# Designing a minibinder against a Bacillota Toprim domain-containing protein

Target sequence: MSKIIIVEGKTDKERLLEIIDEPVEIICSYGTISYEKLEEWANQLEDAEVYLFLDADDSGKSIRKKIYQELPNIQHLYTQHMYREVATTPVEVLTQVLEQAHFKVKEIKN

Starting binder: QLNVYVKDKNGKEYDEKSAINIFSSFVQLRQDLDLDVEKMRELAKSQGYDLEFSEKDVKEVIKSQ

The two are predicted to dock like this:
């Protein structure tokens, strides 16, 4: 079964693609939710595990709340409490979050 | 100090650092989604995490934010 991660923007997508070591599709929400996006993501759930990895801000919270209510099979990924944005989270922390959610991750360079 | 335990879907325990990080993430989700503790536990379970914690642990995470 394929995997899809929904992030806020292009920078988030690029960062995650540098970490993940398996096939994954990454979709940008661009901070908004619509009925059309909900329908699209509902269709994706038929053939994919779908994950939501958004920032800890008001737009991300609003999207997570709608997803929790409407599409409960979408899984929620979240950074450590001290990091509010995916784009500014240290790569080591992002790797831990992904690894704990059972993604294959690339070997970390020291 | 936190006294939390987290098991994966196969019943294997996460190490202490990972368990704390996973638990803290769900406490944050609880606040963002306005869930009670039972709903937080159900959400974690649906994502493959079996959380063991006390109300003191929840309060401690919230205090540290």
């Amino acid at each position: 079964m394929s995997k899809i991660i929904i992030v806020e923007g292009k920078t988030d997508k690029e960062r995650l693609l540098e970490i993940i070591d398996e096939p994954v599709e990454i979709i940008c929400s661009y901070g908004t939710i619509s009925y059309e996006k909900l329908e699209e993501w509902a269709n994706q759930l038929e053939d994919a595990e779908v994950y939501l990895f958004l920032d800890a801000d008001d737009s991300g919270k609003s999207i997570r709340k709608k997803i929790y209510q409407e599409l409960p099979n979408i899984q929620h990924l979240y950074t450590q409490h001290m990091y509010r944005e995916v784009a500014t989270t240290p790569v080591e922390v992002l790797t831990q979050v992904l690894e704990q959610a059972h993604f294959k991750v690339k070997e970390i360079k020291n | 100090q936190l006294n939390v335990y987290v098991k994966d879907k196969n019943g294997k325990e996460y190490d202490e650092k990972s368990a704390i990080n996973i638990f803290s993430s769900f406490v944050q989700l609880r606040q963002d989604l306005d869930l009670d503790v039972e709903k937080m536990r159900e959400l974690a379970k649906s994502q493959g995490y079996d959380l063991e914690f006390s109300e003191k642990d929840v309060k401690e995470v919230i205090k540290s934010q």

The structures and binding effects described here may be plausible, but all are computed and none is measured.

## Helix 1 and the target's Tyr78 surface

The first mutant is D32N/Y49N. Binder Asp32 lies against target Lys61 and hydrogen-bonds to Tyr78, while binder Tyr49 bonds to the target's Gln100 backbone. Predicted affinity falls sharply, and no reliable complex emerges. Losing the negative charge or the tyrosine's reach could be responsible.

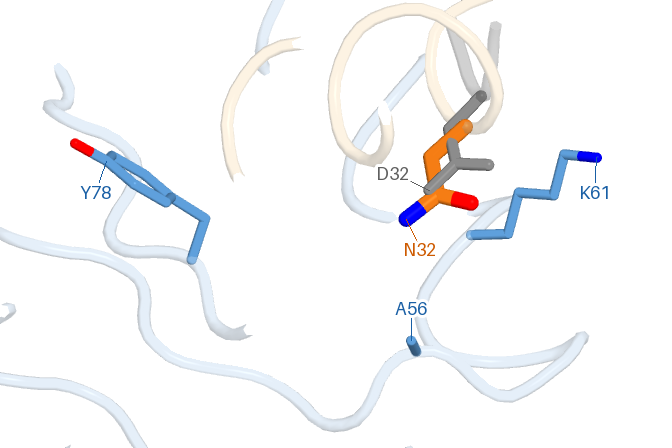
D32N near target Ala56, Lys61 and Tyr78, with the old side chain gray, the new one orange and target residues blue. The close-ups each come from a single predicted structure, whose polar contacts are dashed; only those that persist from model to model count as bonds in the text.

L29F/D32E changes Asp32 along with Leu29, which rests on target Arg64 and His76. It ranks worse. Phe29 additionally reaches target Tyr68 and Tyr78, and Glu32 keeps the aspartate's contacts while forming a salt bridge to Arg64. Binder Leu33 loses Arg64, however, so the larger side chains may crowd this patch.

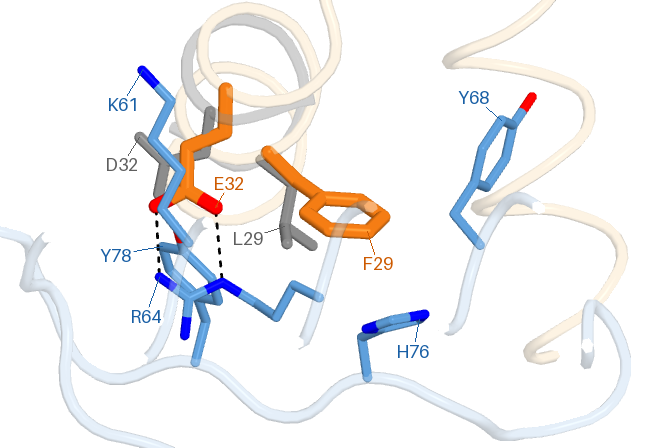
L29F/D32E with target Lys61, Arg64, Tyr68, His76 and Tyr78.

In L33A/S64D, Leu33 starts out nestled against target Arg64, Lys65 and Tyr68, while binder Ser64 has no regular partner. Computed binding drops steeply, leaving the placement uncertain. Alanine is probably too short to cover the aromatic ring and the greasy stems of the basic residues.

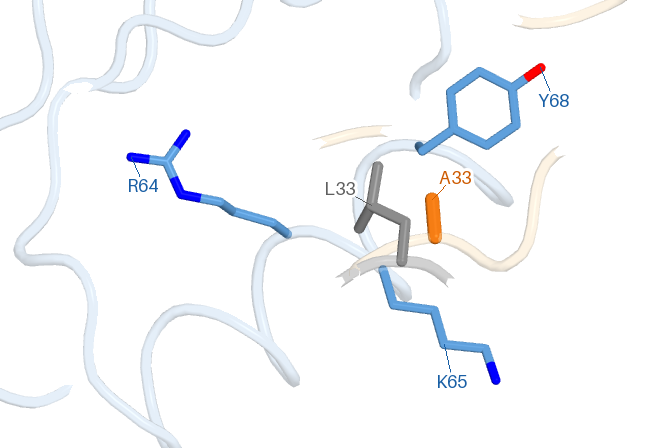
L33A facing target Arg64, Lys65 and Tyr68.

Of the residues changed in F26W/Q28R/S46E, only Gln28 consistently touches the target, at Tyr78. Predicted affinity rises, and this becomes the working design. Arg28 keeps Tyr78, leans on target Ala56 and hydrogen-bonds to its backbone, while Trp26 and Glu46 find no partners. Arginine's reach likely outweighs both the like charge of nearby target Arg84 and the loss of binder Tyr14's hydrogen bonds.

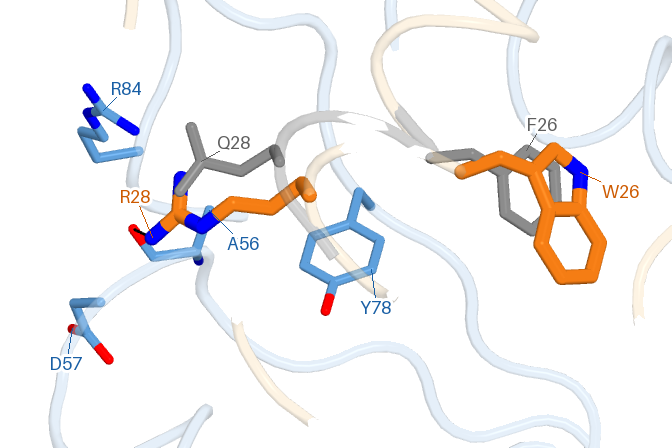
Q28R and F26W, with target Ala56, Asp57, Tyr78 and Arg84.

R28Q/E46S reverts Arg28, with its hold on target Ala56 and Tyr78, and the non-contacting Glu46. Computed binding goes down. Gln28 touches target Tyr78 and His81 but misses Ala56. Trp26 alone therefore does not reproduce the gain, and Arg28 seems a likelier source than Glu46.

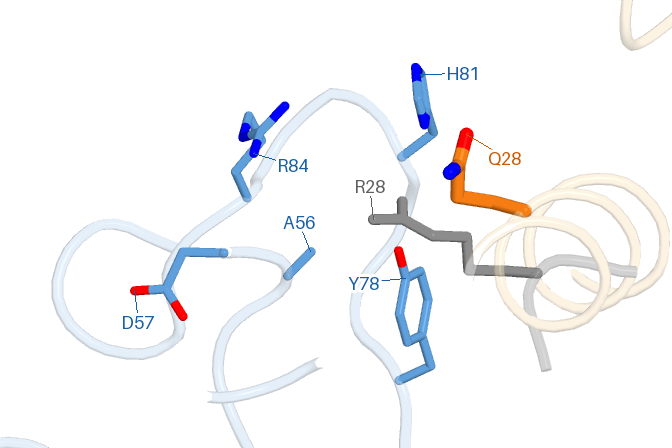
R28Q among target Ala56, Asp57, Tyr78, His81 and Arg84.

## The Gln100 side and the Tyr68 patch

Y14I/D32Q replaces Tyr14, which now simply lies against target Gln100, and Asp32, the partner of target Lys61 and Tyr78. The mutant ranks far worse and cannot be placed reliably. Neutralizing position 32 beside a lysine is again a suspect, though an aromatic ring is lost too.

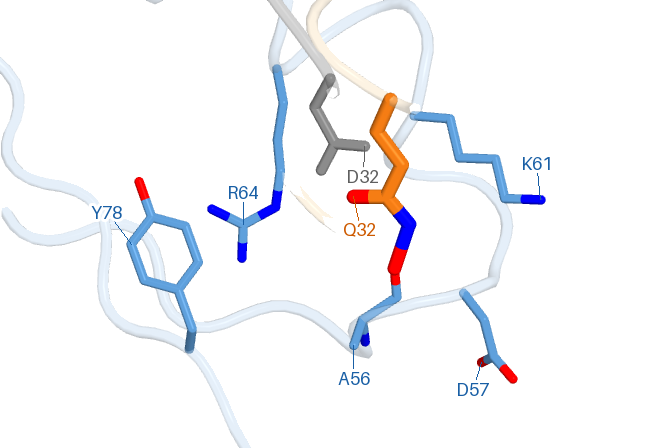
D32Q with target Lys61, Arg64 and Tyr78.

Next comes D8E/I22N/L43F. Asp8 touches target His102, Ile22 meets Gln100, and Leu43 grazes Tyr68 and Pro72. Predicted affinity falls a long way, with no trustworthy arrangement of the chains. Polar asparagine may be a poor substitute for isoleucine's hydrophobic surface.

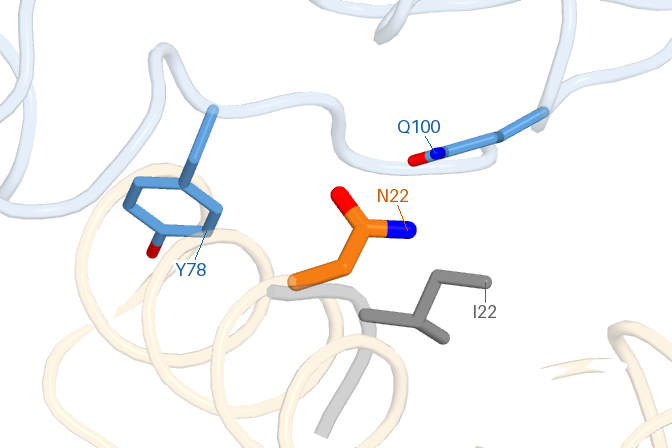
I22N laid onto the earlier design's pose, near target Tyr78 and Gln100.

I22A/L43Y revisits Ile22, against target Gln100, and Leu43, at the fringe of Tyr68 and Pro72. Computed binding goes far down, and the docking is again unresolved. Both mutants shrink position 22 and put a ring at 43, so lost packing and crowding remain equally possible.

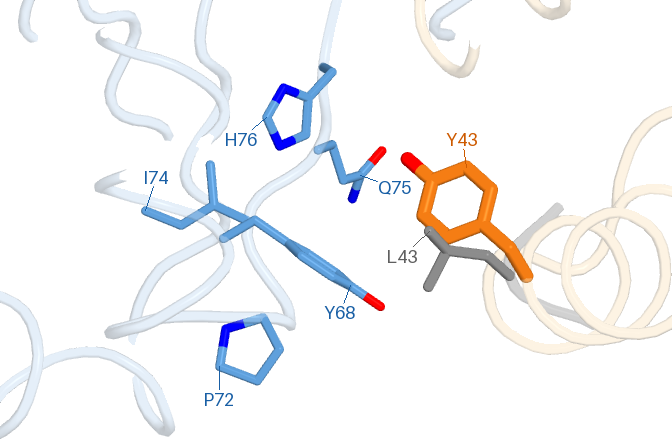
L43Y overlaid on the earlier pose, beside target Tyr68, Pro72 and His76.

L29F/L33Y makes two leucines aromatic: Leu29, now on target His76 and Tyr78, and Leu33, on Arg64, Lys65 and Tyr68. It ranks much worse and yields no dependable complex. Phe29 still docked in an earlier mutant, which casts suspicion on Tyr33 or the combined bulk.

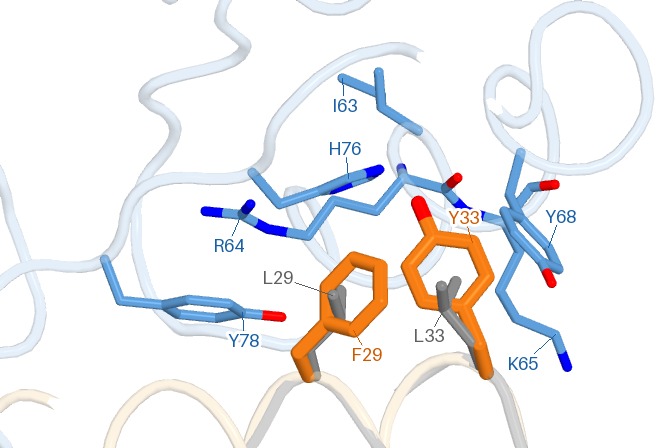
L29F/L33Y superposed on the earlier pose, with target Arg64, Lys65, Tyr68, His76 and Tyr78.

## Around target Lys61, Ala56 and His102

D8R/Q31D/D32G alters Asp8 beside target His102, the non-contacting Gln31, and Asp32 at target Lys61 and Tyr78. Predicted affinity plunges, and the binding mode is undefined. Glycine cannot supply the side-chain hydrogen bond and may also loosen the helix.

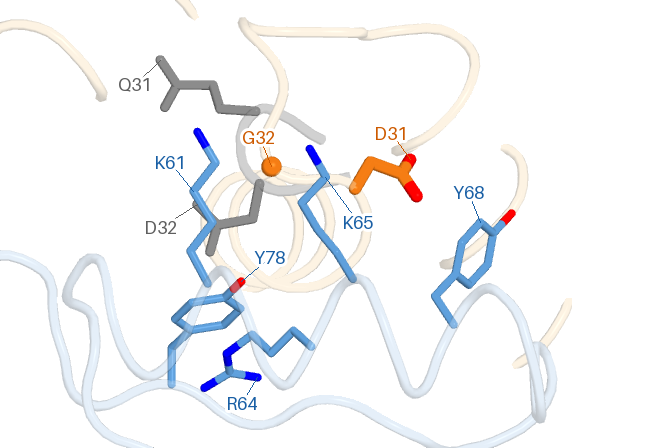
Q31D and D32G mapped onto the earlier pose, near target Lys61, Arg64 and Tyr78.

In R28I/Q47M/S64E, Arg28 starts against target Ala56 and Tyr78, Gln47 touches Gln75, and the backbone of binder Ser64 bonds to target His81. The ranking is far worse, with no settled geometry. Isoleucine lacks arginine's length and hydrogen-bond donors, which may explain part of the loss.

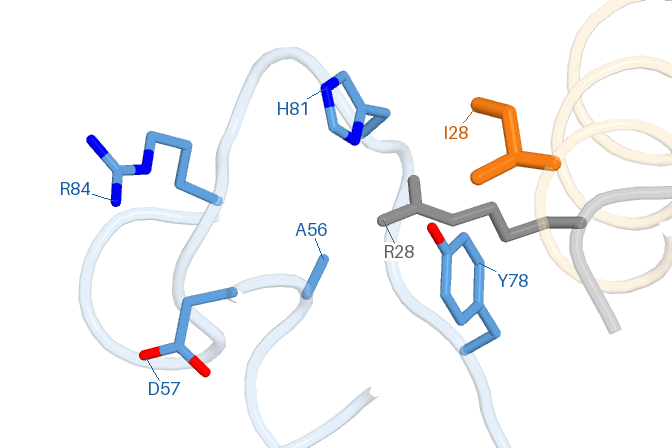
R28I with target Ala56, Tyr78, His81 and Arg84.

D32T/S64A swaps Asp32, at target Lys61 and Tyr78, and Ser64, whose backbone meets target His81. Computed binding drops heavily, and no convincing complex forms. Alanine retains the backbone groups, so the missing carboxylate is the likelier cause.

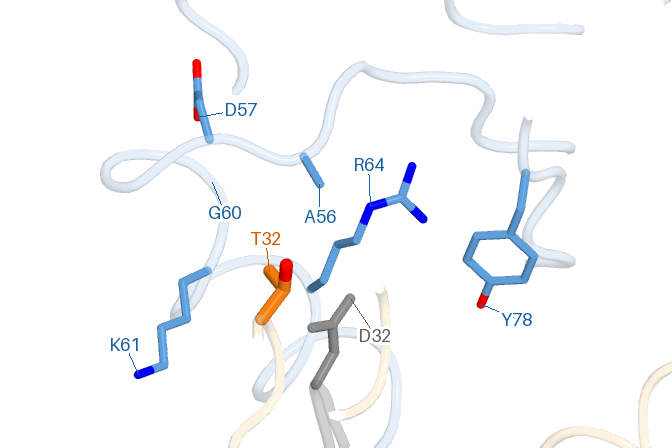
D32T near target Lys61, Arg64 and Tyr78.

Y14F/L33Y takes the hydroxyl off Tyr14, next to target Gln100, and enlarges Leu33, against Arg64, Lys65 and Tyr68. It ranks far worse, its placement uncertain. Since the change at 14 is mild, Tyr33 again looks too bulky.

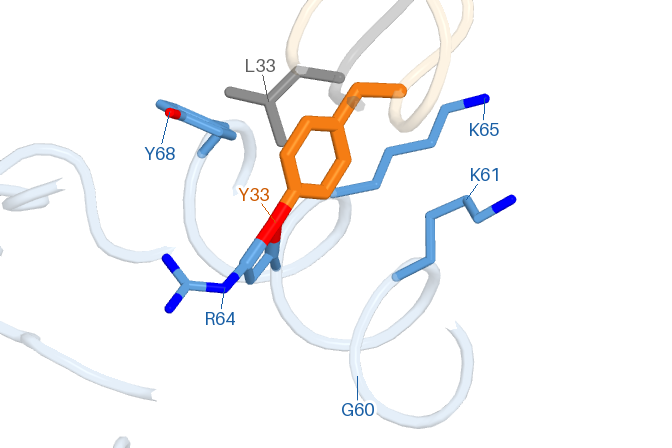
L33Y facing target Lys61, Arg64, Lys65 and Tyr68.

N10Q/L33A lengthens Asn10, which only brushes target His102, and trims Leu33 in that same Tyr68 patch. Predicted affinity falls sharply, without a reliable docking. Alanine and tyrosine have each now fared badly with different companion mutations, suggesting that leucine's size matters.

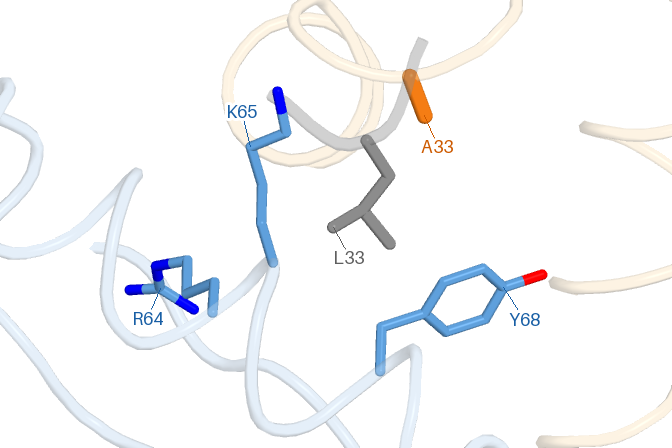
L33A laid onto the earlier pose, with target Arg64, Lys65 and Tyr68.

## The periphery and the Gln75–Gln80 stretch

Q1S/R30K changes the N-terminal Gln1 and helical Arg30, neither in lasting contact with the target. Computed binding goes up, and the mutant becomes the working design. Ser1 and Lys30 also stay clear, so the contacts do not explain the gain.

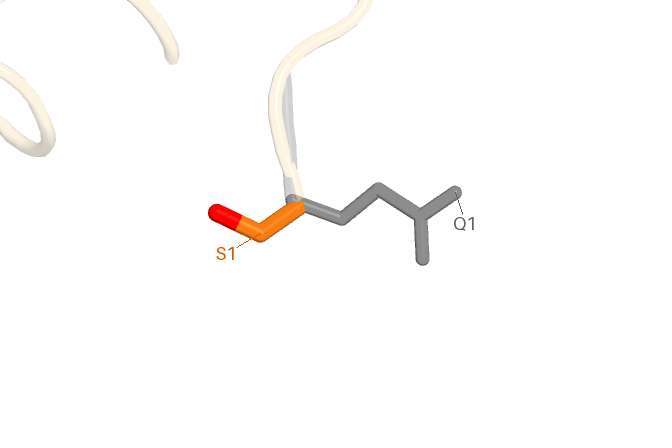
Q1S, with no target residue close enough to draw.

E13P/D36S replaces two loop residues that lack regular target partners. The ranking is essentially unchanged, and the mutations are not kept. Neither new residue engages the target. Binder Tyr14 regains hydrogen bonds to target Gln100 and His102 while Asp8 loses His102, shifts that may offset each other.

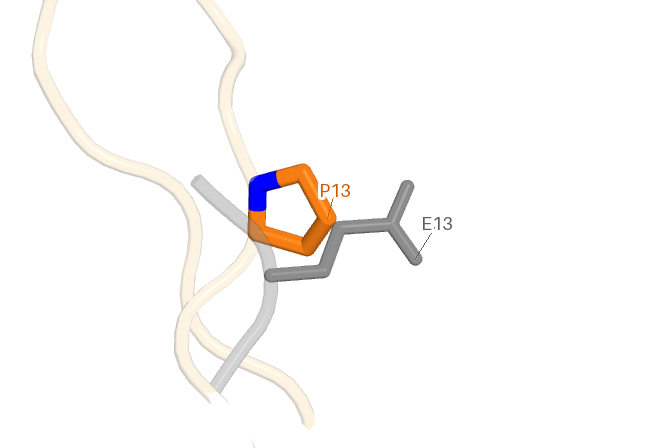
E13P, too far from the target for any of its residues to appear.

With S18T/S25D/Q47M, the starting contacts are Ser18's hydrogen bond to target Gln100, Ser25 against Tyr78, and Gln47 against Gln75. Predicted affinity falls steeply, and the complex is unresolved. A charge pressed against the tyrosine ring could be costly, though Met47 also appeared in an earlier large loss.

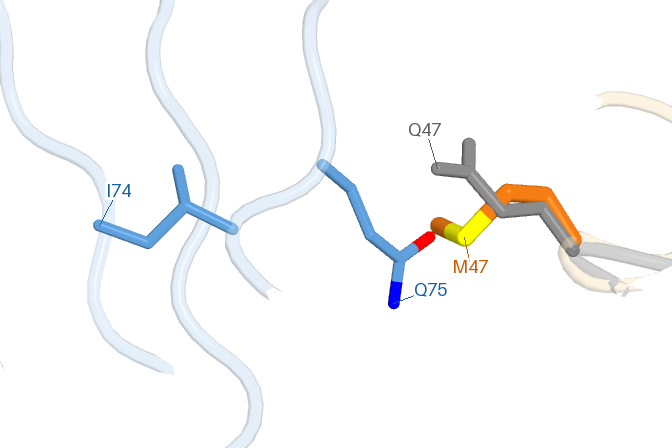
Q47M overlaid on the earlier pose, beside target Ile74 and Gln75.

S25A/R28Q/K30A alters Ser25 on target Tyr78, Arg28 on Ala56 and Tyr78, and the non-contacting Lys30. It ranks far worse. Ala25 shifts to target Gln80, Gln28 keeps only Tyr78, Ala30 stays clear, and binder Ser18 loses its bond to target Gln100. The missing Ala56 contact probably contributes, as with the earlier reversion.

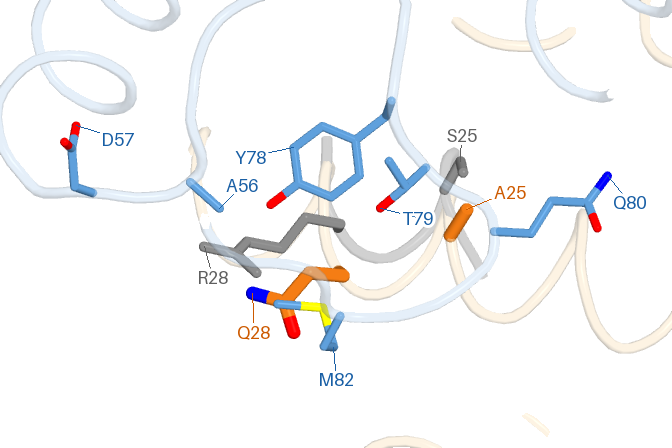
S25A and R28Q with target Ala56, Tyr78 and Gln80.

## What the target wants

The best design carries Q1S/F26W/Q28R/R30K/S46E. It ranks better than the start, and its interface is predicted with confidence.

Final binder: SLNVYVKDKNGKEYDEKSAINIFSSWVRLKQDLDLDVEKMRELAKEQGYDLEFSEKDVKEVIKSQ

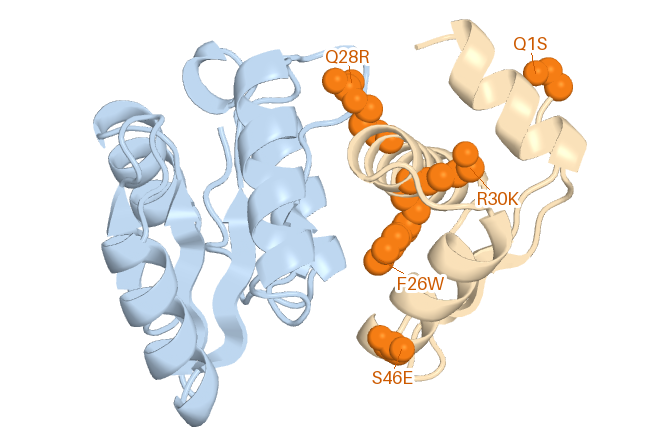
The final complex, with the target pale blue, the binder pale orange and side chains that differ from the start as orange spheres.

Every mutant combines mutations, so preferences at single positions are inferences. The predictions favor an interface carried by the binder's first helix. Position 28 suits arginine, long enough to span target Tyr78 and Ala56. Position 32 suits aspartate, short and negative beside target Lys61 and bonded to Tyr78. Leucine fits at 29, against target His76 and Tyr78, and at 33, against Arg64, Lys65 and Tyr68. Small, neutral Ser25 adds to the cover over target Tyr78.

Around this core, binder Ser18, Ile22 and Tyr49 hold target Gln100 through hydrogen bonds and hydrophobic packing, while binder Gln47 meets target Gln75. Binder Asp34 and Leu35, never varied, add a salt bridge to target Lys65 and contact with Tyr68.

The predictions argue against neutralizing Asp32, shortening Arg28 or Ile22, shrinking Leu33, and putting aromatic rings at binder positions 29, 33 or 43. Extra contacts from larger side chains do not by themselves raise computed binding.